# Fitting a helical minibinder to the sheet of a Leptospira PF08786 domain

The site on this PF08786 domain protein from Leptospira posed a problem of mixed chemistry. Its strands displayed aliphatic and aromatic side chains among polar amides, and the surrounding loops carried several acidic groups. A binder covering such a surface has to shield the greasy patches while compensating any polar group that it cuts off from water.

Target sequence: MVIPAHWVHMVIEGIPAFFEENGSGALQVYAFENKSGNYDLGEELKRYLKTHEIDFEEDKIASFENEEGNKIMACEFVKGERFWMVYMIANRKRMTLFTYNSDEMPPNYLVSELSTVISSIRFF

Starting minibinder, 82 residues: NNNLTLEELVERPFAGLKEVVEDLVNAKVSKEEKKRRLKRLIKVLKARGGDNKILRRFLRKVEGSDEMLEKVIEELREFVSQ

Structure prediction before any mutation:
Amino acid sequence: MVIPAHWVHMVIEGIPAFFEENGSGALQVYAFENKSGNYDLGEELKRYLKTHEIDFEEDKIASFENEEGNKIMACEFVKGERFWMVYMIANRKRMTLFTYNSDEMPPNYLVSELSTVISSIRFF
Amino acid sequence: NNNLTLEELVERPFAGLKEVVEDLVNAKVSKEEKKRRLKRLIKVLKARGGDNKILRRFLRKVEGSDEMLEKVIEELREFVSQ
Repeated sequence: MVIPAHWVHMVIEGIPAFFEENGSGALQVYAFENKSGNYDLGEELKRYLKTHEIDFEEDKIASFENEEGNKIMACEFVKGERFWMVYMIANRKRMTLFTYNSDEMPPNYLVSELSTVISSIRFF
Repeated sequence: NNNLTLEELVERPFAGLKEVVEDLVNAKVSKEEKKRRLKRLIKVLKARGGDNKILRRFLRKVEGSDEMLEKVIEELREFVSQ
């Protein structure tokens, strides 16, 4: 995973957080493994959104692949006066959840940096 | 069965932060360094879904007066101790 050099990195209970010192937002990365089967991204994202009281609406969910061919599902919402971006990336038994939220919509340069980080994930 | 970890993380958004706040309370570092660490912790709490209104208030208190630093750290300790 490729992280911009100026981002601060904190790890709490194995969960890394990355952020610009002077920004309002933070990216968090959660890694999961399903020992008994494959991940269903639609069901996992629906379950996650329910915990935030956000409805899963297929026409508001982006689905695509990274350069490695891994499936990605993404959405954005506003909660608690903060802008949220959520990405779930899975291959067979592994899933990574990226969450980013901030007081304001991230500027274009930060959206580009986030896209690069998320697209750079390597499982294999 | 193997998906309990995701649900556990969502149910306990502040997991591990109690220890980090306790370390901050007991840290033998400059007031400037404590303030920097406090601001970083608040940013993580907001990112984990902590009440933005309450956490923004903590930031305003510490930015308004260095004398409030230790009081805000104590309030943060109580905030994460649910």

All structures and effects on binding described here were inferred by computation, and none was observed experimentally. Each variant was made from, and compared with, the best design up to that point, called the baseline.

## Helix 3 and the flanking contacts

The first variant, R40L, ranked lower than the starting design. In binder helix 3, Arg40 had lain against target Val8, Met10 and Phe19 while forming a salt bridge with target Glu21. Leucine kept only the Phe19 contact. Binder Arg36 took over the pairing with Glu21, apparently without making up the loss, and binder Ala47 left target Ala26. Arginine probably suited the position because its long stem could cover a hydrophobic patch while its tip reached an acid.

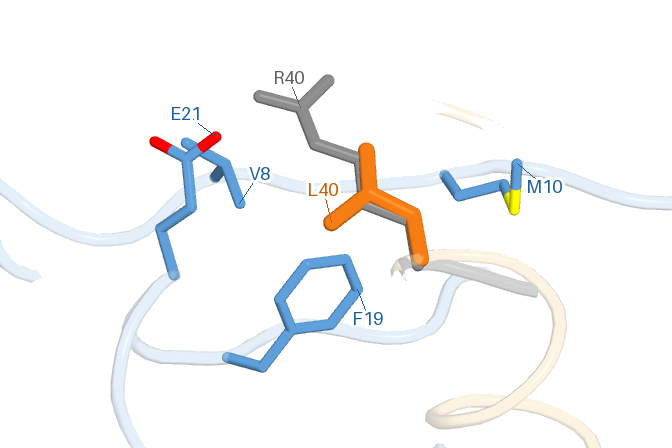
R40L beside target Val8, Met10, Phe19 and Glu21, with the old side chain in gray, the new one in orange and target residues in blue. The close-ups each come from a single predicted structure, whose polar contacts are dashed; the text follows the consensus of the predictions, so the two can differ.

R40F+A47V was also computed to be unfavorable. The binder could not be placed reliably, so there were no new contacts to read. Phenylalanine removed the charge at binder position 40, and valine added bulk where Ala47 had sat against target Ala26, its backbone hydrogen-bonded to target Gln28 and Asn101. Either edit could have been responsible.

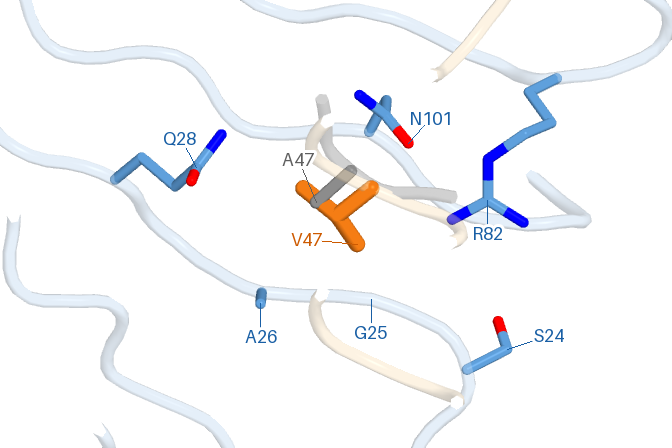
A47V with target Ala26, Gln28, Arg82 and Asn101.

L9A+N26K left the ranking essentially unchanged and was not kept. In binder helix 1, alanine still touched target Tyr30 as Leu9 had, suggesting that a full leucine was not required there. Binder position 26, in helix 2, had no persistent partner as either asparagine or lysine. A hydrogen bond from binder Asn52 to target Asp103 disappeared at no evident cost.

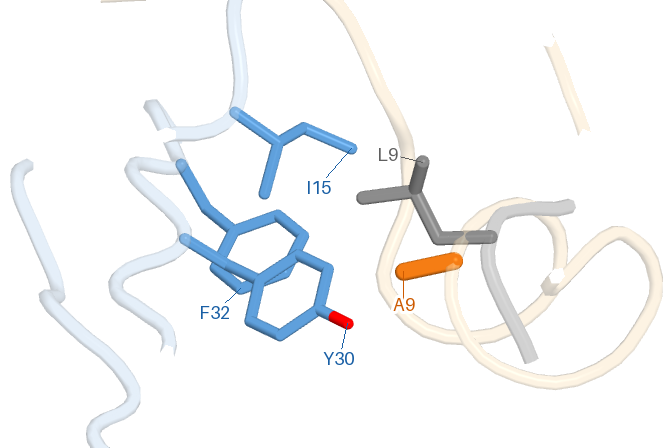
L9A with target Ile15, Tyr30 and Phe32.

With K43L+R56F, the modelled interface deteriorated. Binder Lys43 had rested on target Phe19 and Gly25 and hydrogen-bonded to the backbone of the target loop at Glu20, Glu21 and Gly23. Leucine preserved the packing and added target Ser24, but its side chain could donate no hydrogen bonds. In binder helix 4, Phe56 found nothing to replace the salt bridge from Arg56 to target Glu81. Binder Val44 gained target Ala17, while binder Asn52 lost its bond to target Asp103. Lost polar contacts were a plausible cause, though the two edits could not be separated.

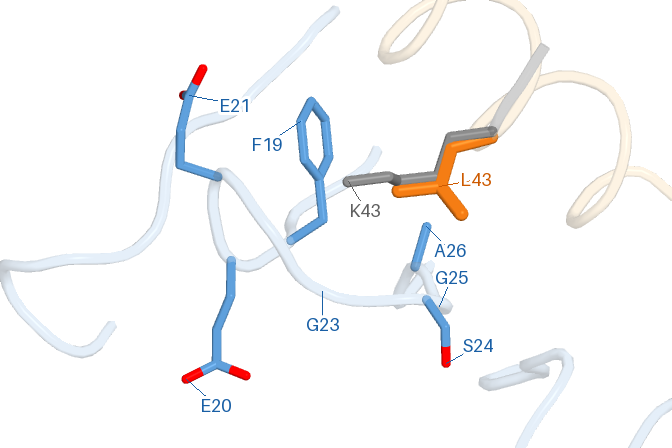
K43L with target Phe19, Glu20, Glu21, Gly23, Ser24 and Gly25.

K43W on its own was predicted to impair binding, and it gave no dependable model of the complex. This implicated binder position 43 directly. A rigid, bulky indole presumably could not reproduce the way a flexible lysine reached across target Phe19 to the loop backbone.

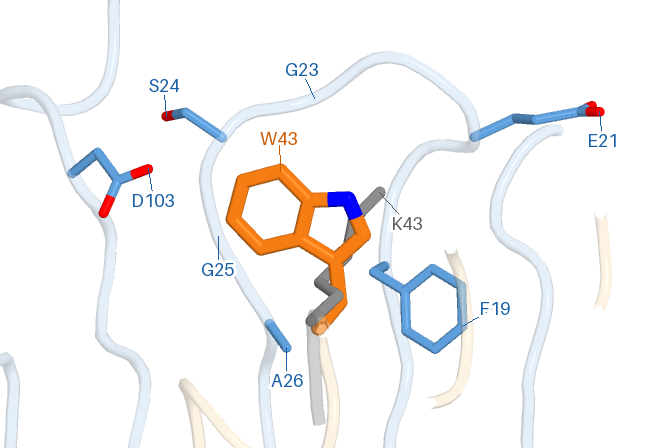
K43W with target Phe19, Glu21, Gly23, Gly25 and Asp103.

R40K+N52D ranked lower as well, again without a well-defined binding mode. Lysine retained the charge of binder Arg40 but lacked its broad guanidinium group. Binder Asn52 had contacted target Arg82 and hydrogen-bonded to target Asp103, so aspartate may have set one acid against another. Neither explanation was tested alone, and the starting design remained the baseline.

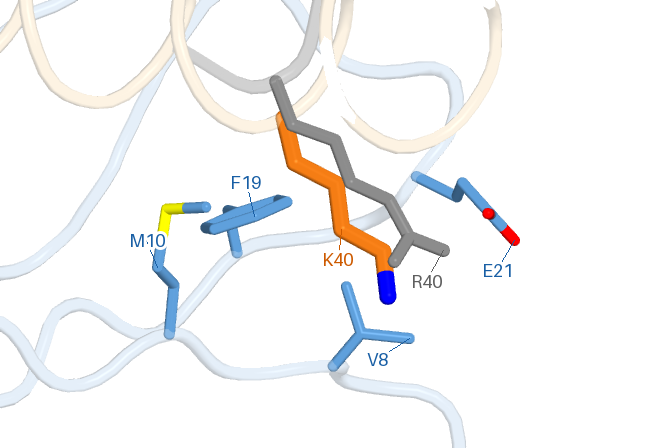
R40K with target Val8, Met10, Phe19 and Glu21.

## The binder's N-terminal segment and helix 2

G16P was computed to be roughly neutral and was not adopted. Gly16, in the binder loop before helix 2, had grazed target Ile12 and Glu13, and proline grazed only Glu13. The binder nevertheless shifted on the target. Its Leu6, Leu9 and Val10 lost target Phe32, Tyr30 and Thr51, respectively. In exchange, its Leu4 made a main-chain hydrogen bond with target Met1, its Leu6 met target Phe123, and its Leu9 met target Pro16. The gains and losses seemed to cancel.

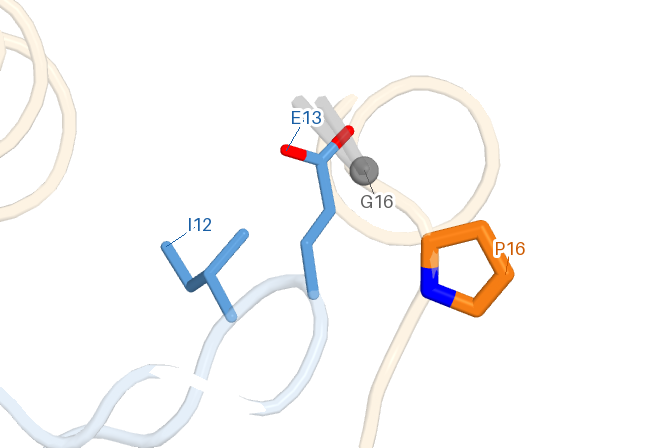
G16P with target Ile12 and Glu13.

The G16V+V20Y variant was predicted to bind worse, and its position on the target was uncertain. Binder Val20 had contacted target Ile12 from helix 2, where a tyrosine ring may have been too large. Alternatively, valine may have strained the binder loop at position 16, although the tolerance of proline argued against a strict need for glycine.

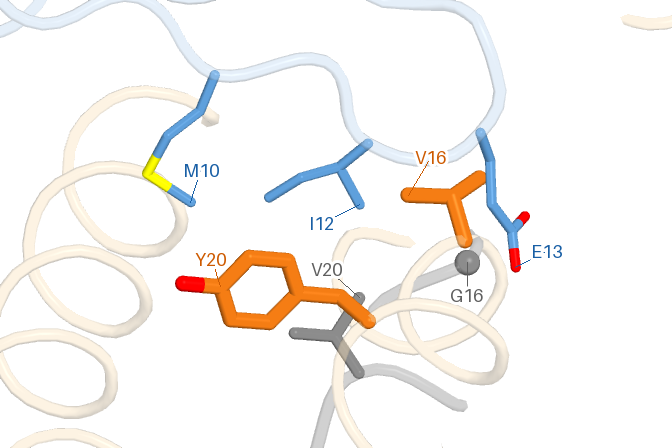
G16V+V20Y with target Met10, Ile12 and Glu13.

E7Q made no appreciable difference to the ranking, so the baseline stood. The salt bridge between binder Glu7 and target Arg47 dwindled to a glancing contact with glutamine. The ion pair probably contributed little, as often happens when water competes well for both charges.

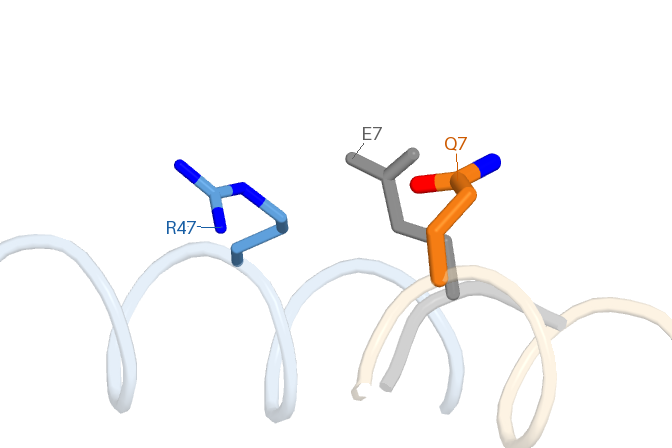
E7Q with target Arg47.

N3Y ranked higher and became the new baseline. Asn3, in the binder's N-terminal loop, had made no lasting contact. Tyrosine lay against target Ala31, Phe32, Glu33 and Arg94 and hydrogen-bonded to that arginine. Its neighbor, binder Leu4, now contacted target Tyr30 and formed a backbone-to-backbone hydrogen bond with target Ala31, while binder Leu9 reached target Tyr48. Anchoring this loose end along a target strand seemed to outweigh the loss of contacts from binder Ala47 to target Ala26 and from binder Asn52 to target Asp103.

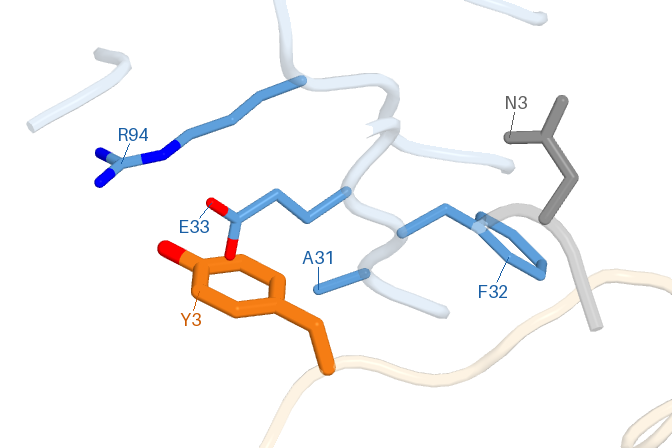
N3Y with target Ala31, Phe32, Glu33 and Arg94, with the old binder superposed on the new pose.

Adding L17F improved the modelled interface again, and this edit was carried forward too. Both leucine and phenylalanine contacted target Ile12, so the partner alone did not explain the gain. The larger ring may have covered it better or adjusted the binder's seating. Binder Ala15 now met target Glu13, binder Val44 met target Ala17 and Phe19, and a close approach of like charges between binder Glu19 and target Glu13 was relieved. Binder Ala47 gave up its packing against target Gln28.

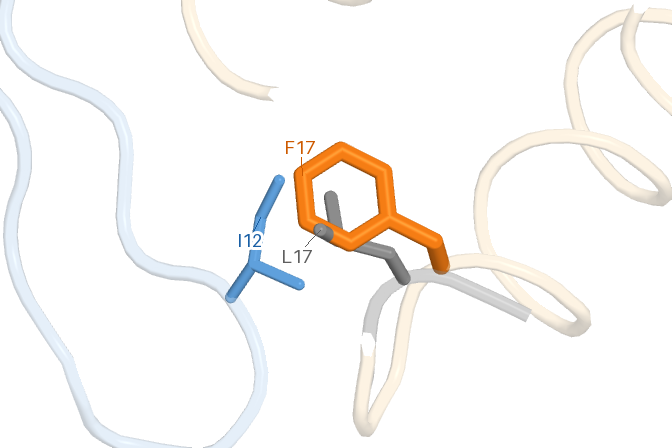
L17F with target Ile12.

## The target's acidic loop and the strand around Ala31

K43R ranked about level with this baseline and was not retained. Arginine kept the hydrogen bonds of binder Lys43 to the backbone of target Glu20, Glu21 and Gly23, extended them to Gly25, and still lay on target Phe19. Elsewhere, binder Glu7 lost its salt bridge to target Arg47. Taken with the leucine and tryptophan variants, this suggested that the loop favored a long, flexible, cationic donor, whether lysine or arginine.

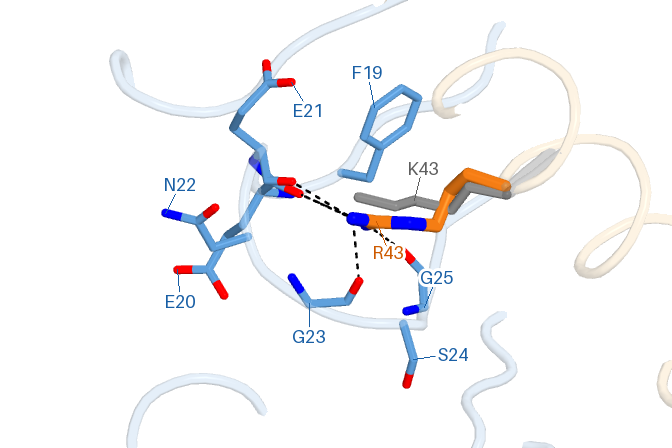
K43R with the target segment from Phe19 to Gly25.

Y3I was predicted to bind about as well as the baseline, which kept its tyrosine. Isoleucine touched only target Glu33, giving up the other contacts of binder Tyr3, including the hydrogen bond to target Arg94. Those contacts therefore looked dispensable. The earlier gain may have owed more to the seating of binder Leu4 on the strand, which survived with either side chain at position 3.

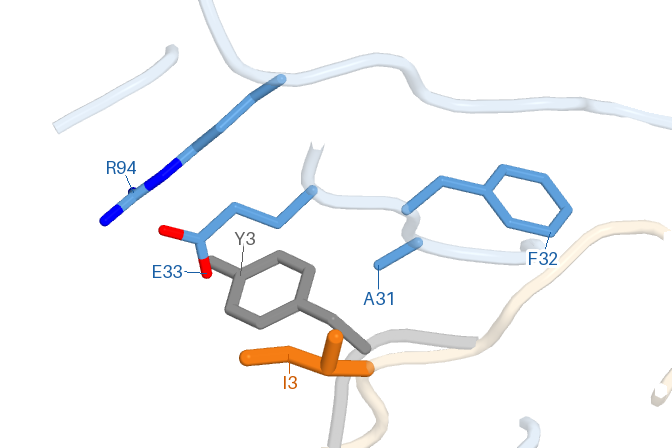
Y3I with target Ala31, Phe32, Glu33 and Arg94.

## The target surface around Ile15, Gln28 and Tyr30

A15E+R48E was computed to be strongly unfavorable, and no trustworthy pose emerged. Binder Arg48 had lain against target Ile15 and Gln28, hydrogen-bonding to Gln28 and to the backbone of target Ile12. Glutamate was shorter, oppositely charged and unable to donate such bonds. The other edit put an acid where binder Ala15 had touched target Glu13. Both were plausible liabilities, and their shares remained unknown.

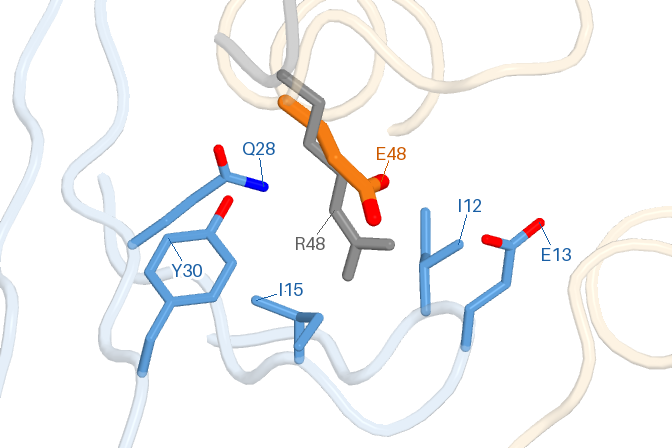
R48E with target Ile12, Glu13, Ile15, Gln28 and Tyr30.

The modelled interface deteriorated sharply with L4Y+G16N. Binder Leu4 had nestled among target Ile15, Tyr30 and Phe32 while pairing its backbone with target Ala31, and tyrosine held none of these contacts. Binder Asn16 settled against target Glu13 and binder Arg48 gained packing with target Ile12, but binder Ala15 and Asn52 lost target Glu13 and Arg82, respectively. Release of the position 4 anchor was the likelier cause, although that edit was never made alone.

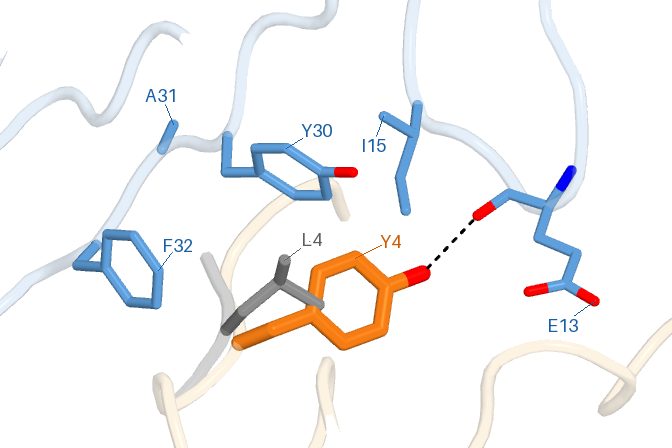
L4Y with target Ile15, Tyr30, Ala31 and Phe32.

V20E+A47G was predicted to improve binding, and both edits entered the baseline. Binder Glu20 still contacted target Ile12, presumably through its methylene groups. Binder Gly47 lacked alanine's packing and backbone hydrogen bonds, and only brushed target Gln28, Tyr30, Trp84, Thr99 and Asn101. Its neighbors in helix 3 took over: Lys43 reached target Ala26, and the backbones of Val44 and Lys46 bonded to target Gln28 and Asn101, respectively. Binder Lys46 lost its salt bridge to target Asp103, and binder Arg48 its bond to the backbone of target Ile12. Removing a methyl group may have let the helix settle better on the sheet, but the credit belonged to the pair.

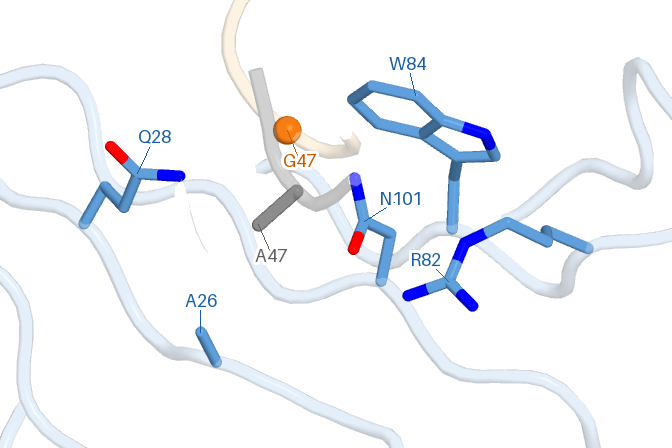
A47G with target Ala26, Gln28, Arg82, Trp84 and Asn101.

A15N+R48W ranked far lower than that baseline and yielded no reliable complex. Binder Arg48 had by then been lying across target Ile15, Gln28 and Tyr30, hydrogen-bonding to the Ile15 backbone and to both of the other residues. Tryptophan offered surface area but probably could not reproduce that network. Both variants that replaced Arg48 also replaced binder Ala15, however, so a need for a small residue beside target Glu13 could not be excluded.

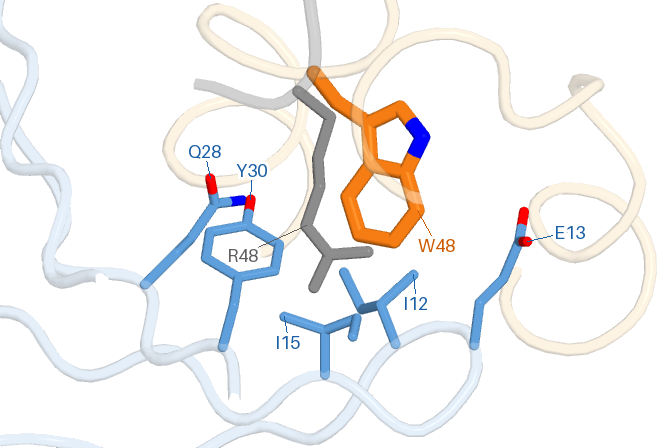
R48W with target Ile12, Glu13, Ile15, Gln28 and Tyr30.

## The interface as a whole

The best design carried N3Y+L17F+V20E+A47G. It ranked far higher than the starting design, and its interface was predicted with confidence.

Final sequence: NNYLTLEELVERPFAGFKEEVEDLVNAKVSKEEKKRRLKRLIKVLKGRGGDNKILRRFLRKVEGSDEMLEKVIEELREFVSQ

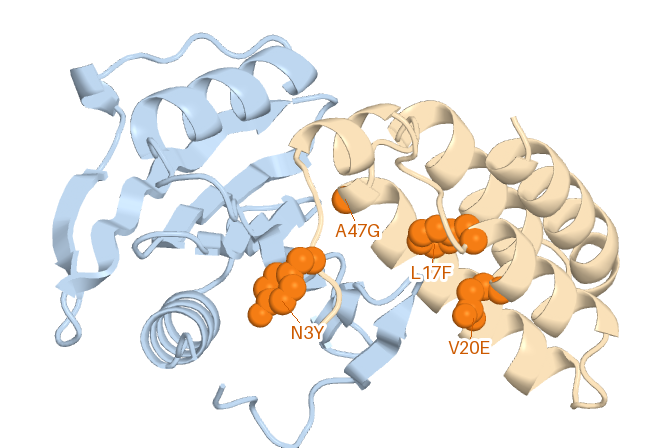
The whole final complex, with the target in pale blue, the binder in pale orange and the side chains changed from the start as orange spheres.

The predictions favored a binder whose helix 3 presented long, basic side chains able to pack and hydrogen-bond at once. That meant arginine at position 40 for target Val8, Met10, Phe19 and Glu21, lysine or arginine at 43 for the backbone of the target's acidic loop, and arginine at 48 for target Ile15, Gln28 and Tyr30. Single edits supported the first two preferences, whereas the third rested on paired edits, as did the preference for glycine at 47 alongside glutamate at 20.

Around that core, the models favored phenylalanine at binder position 17 against target Ile12, and an N-terminal segment laid along the target strand at Ala31, with leucine at 4 and either tyrosine or isoleucine at 3. Binder positions 7, 9 and 26 tolerated the edits tried. The predictions argued against trading the basic residues at 40, 43 and 48 for hydrophobic ones, even beside hydrophobic target surface. Less certainly, because the evidence came from pairs, they also disfavored an acid at binder position 48 or 52 and added bulk at 4, 15 or 47.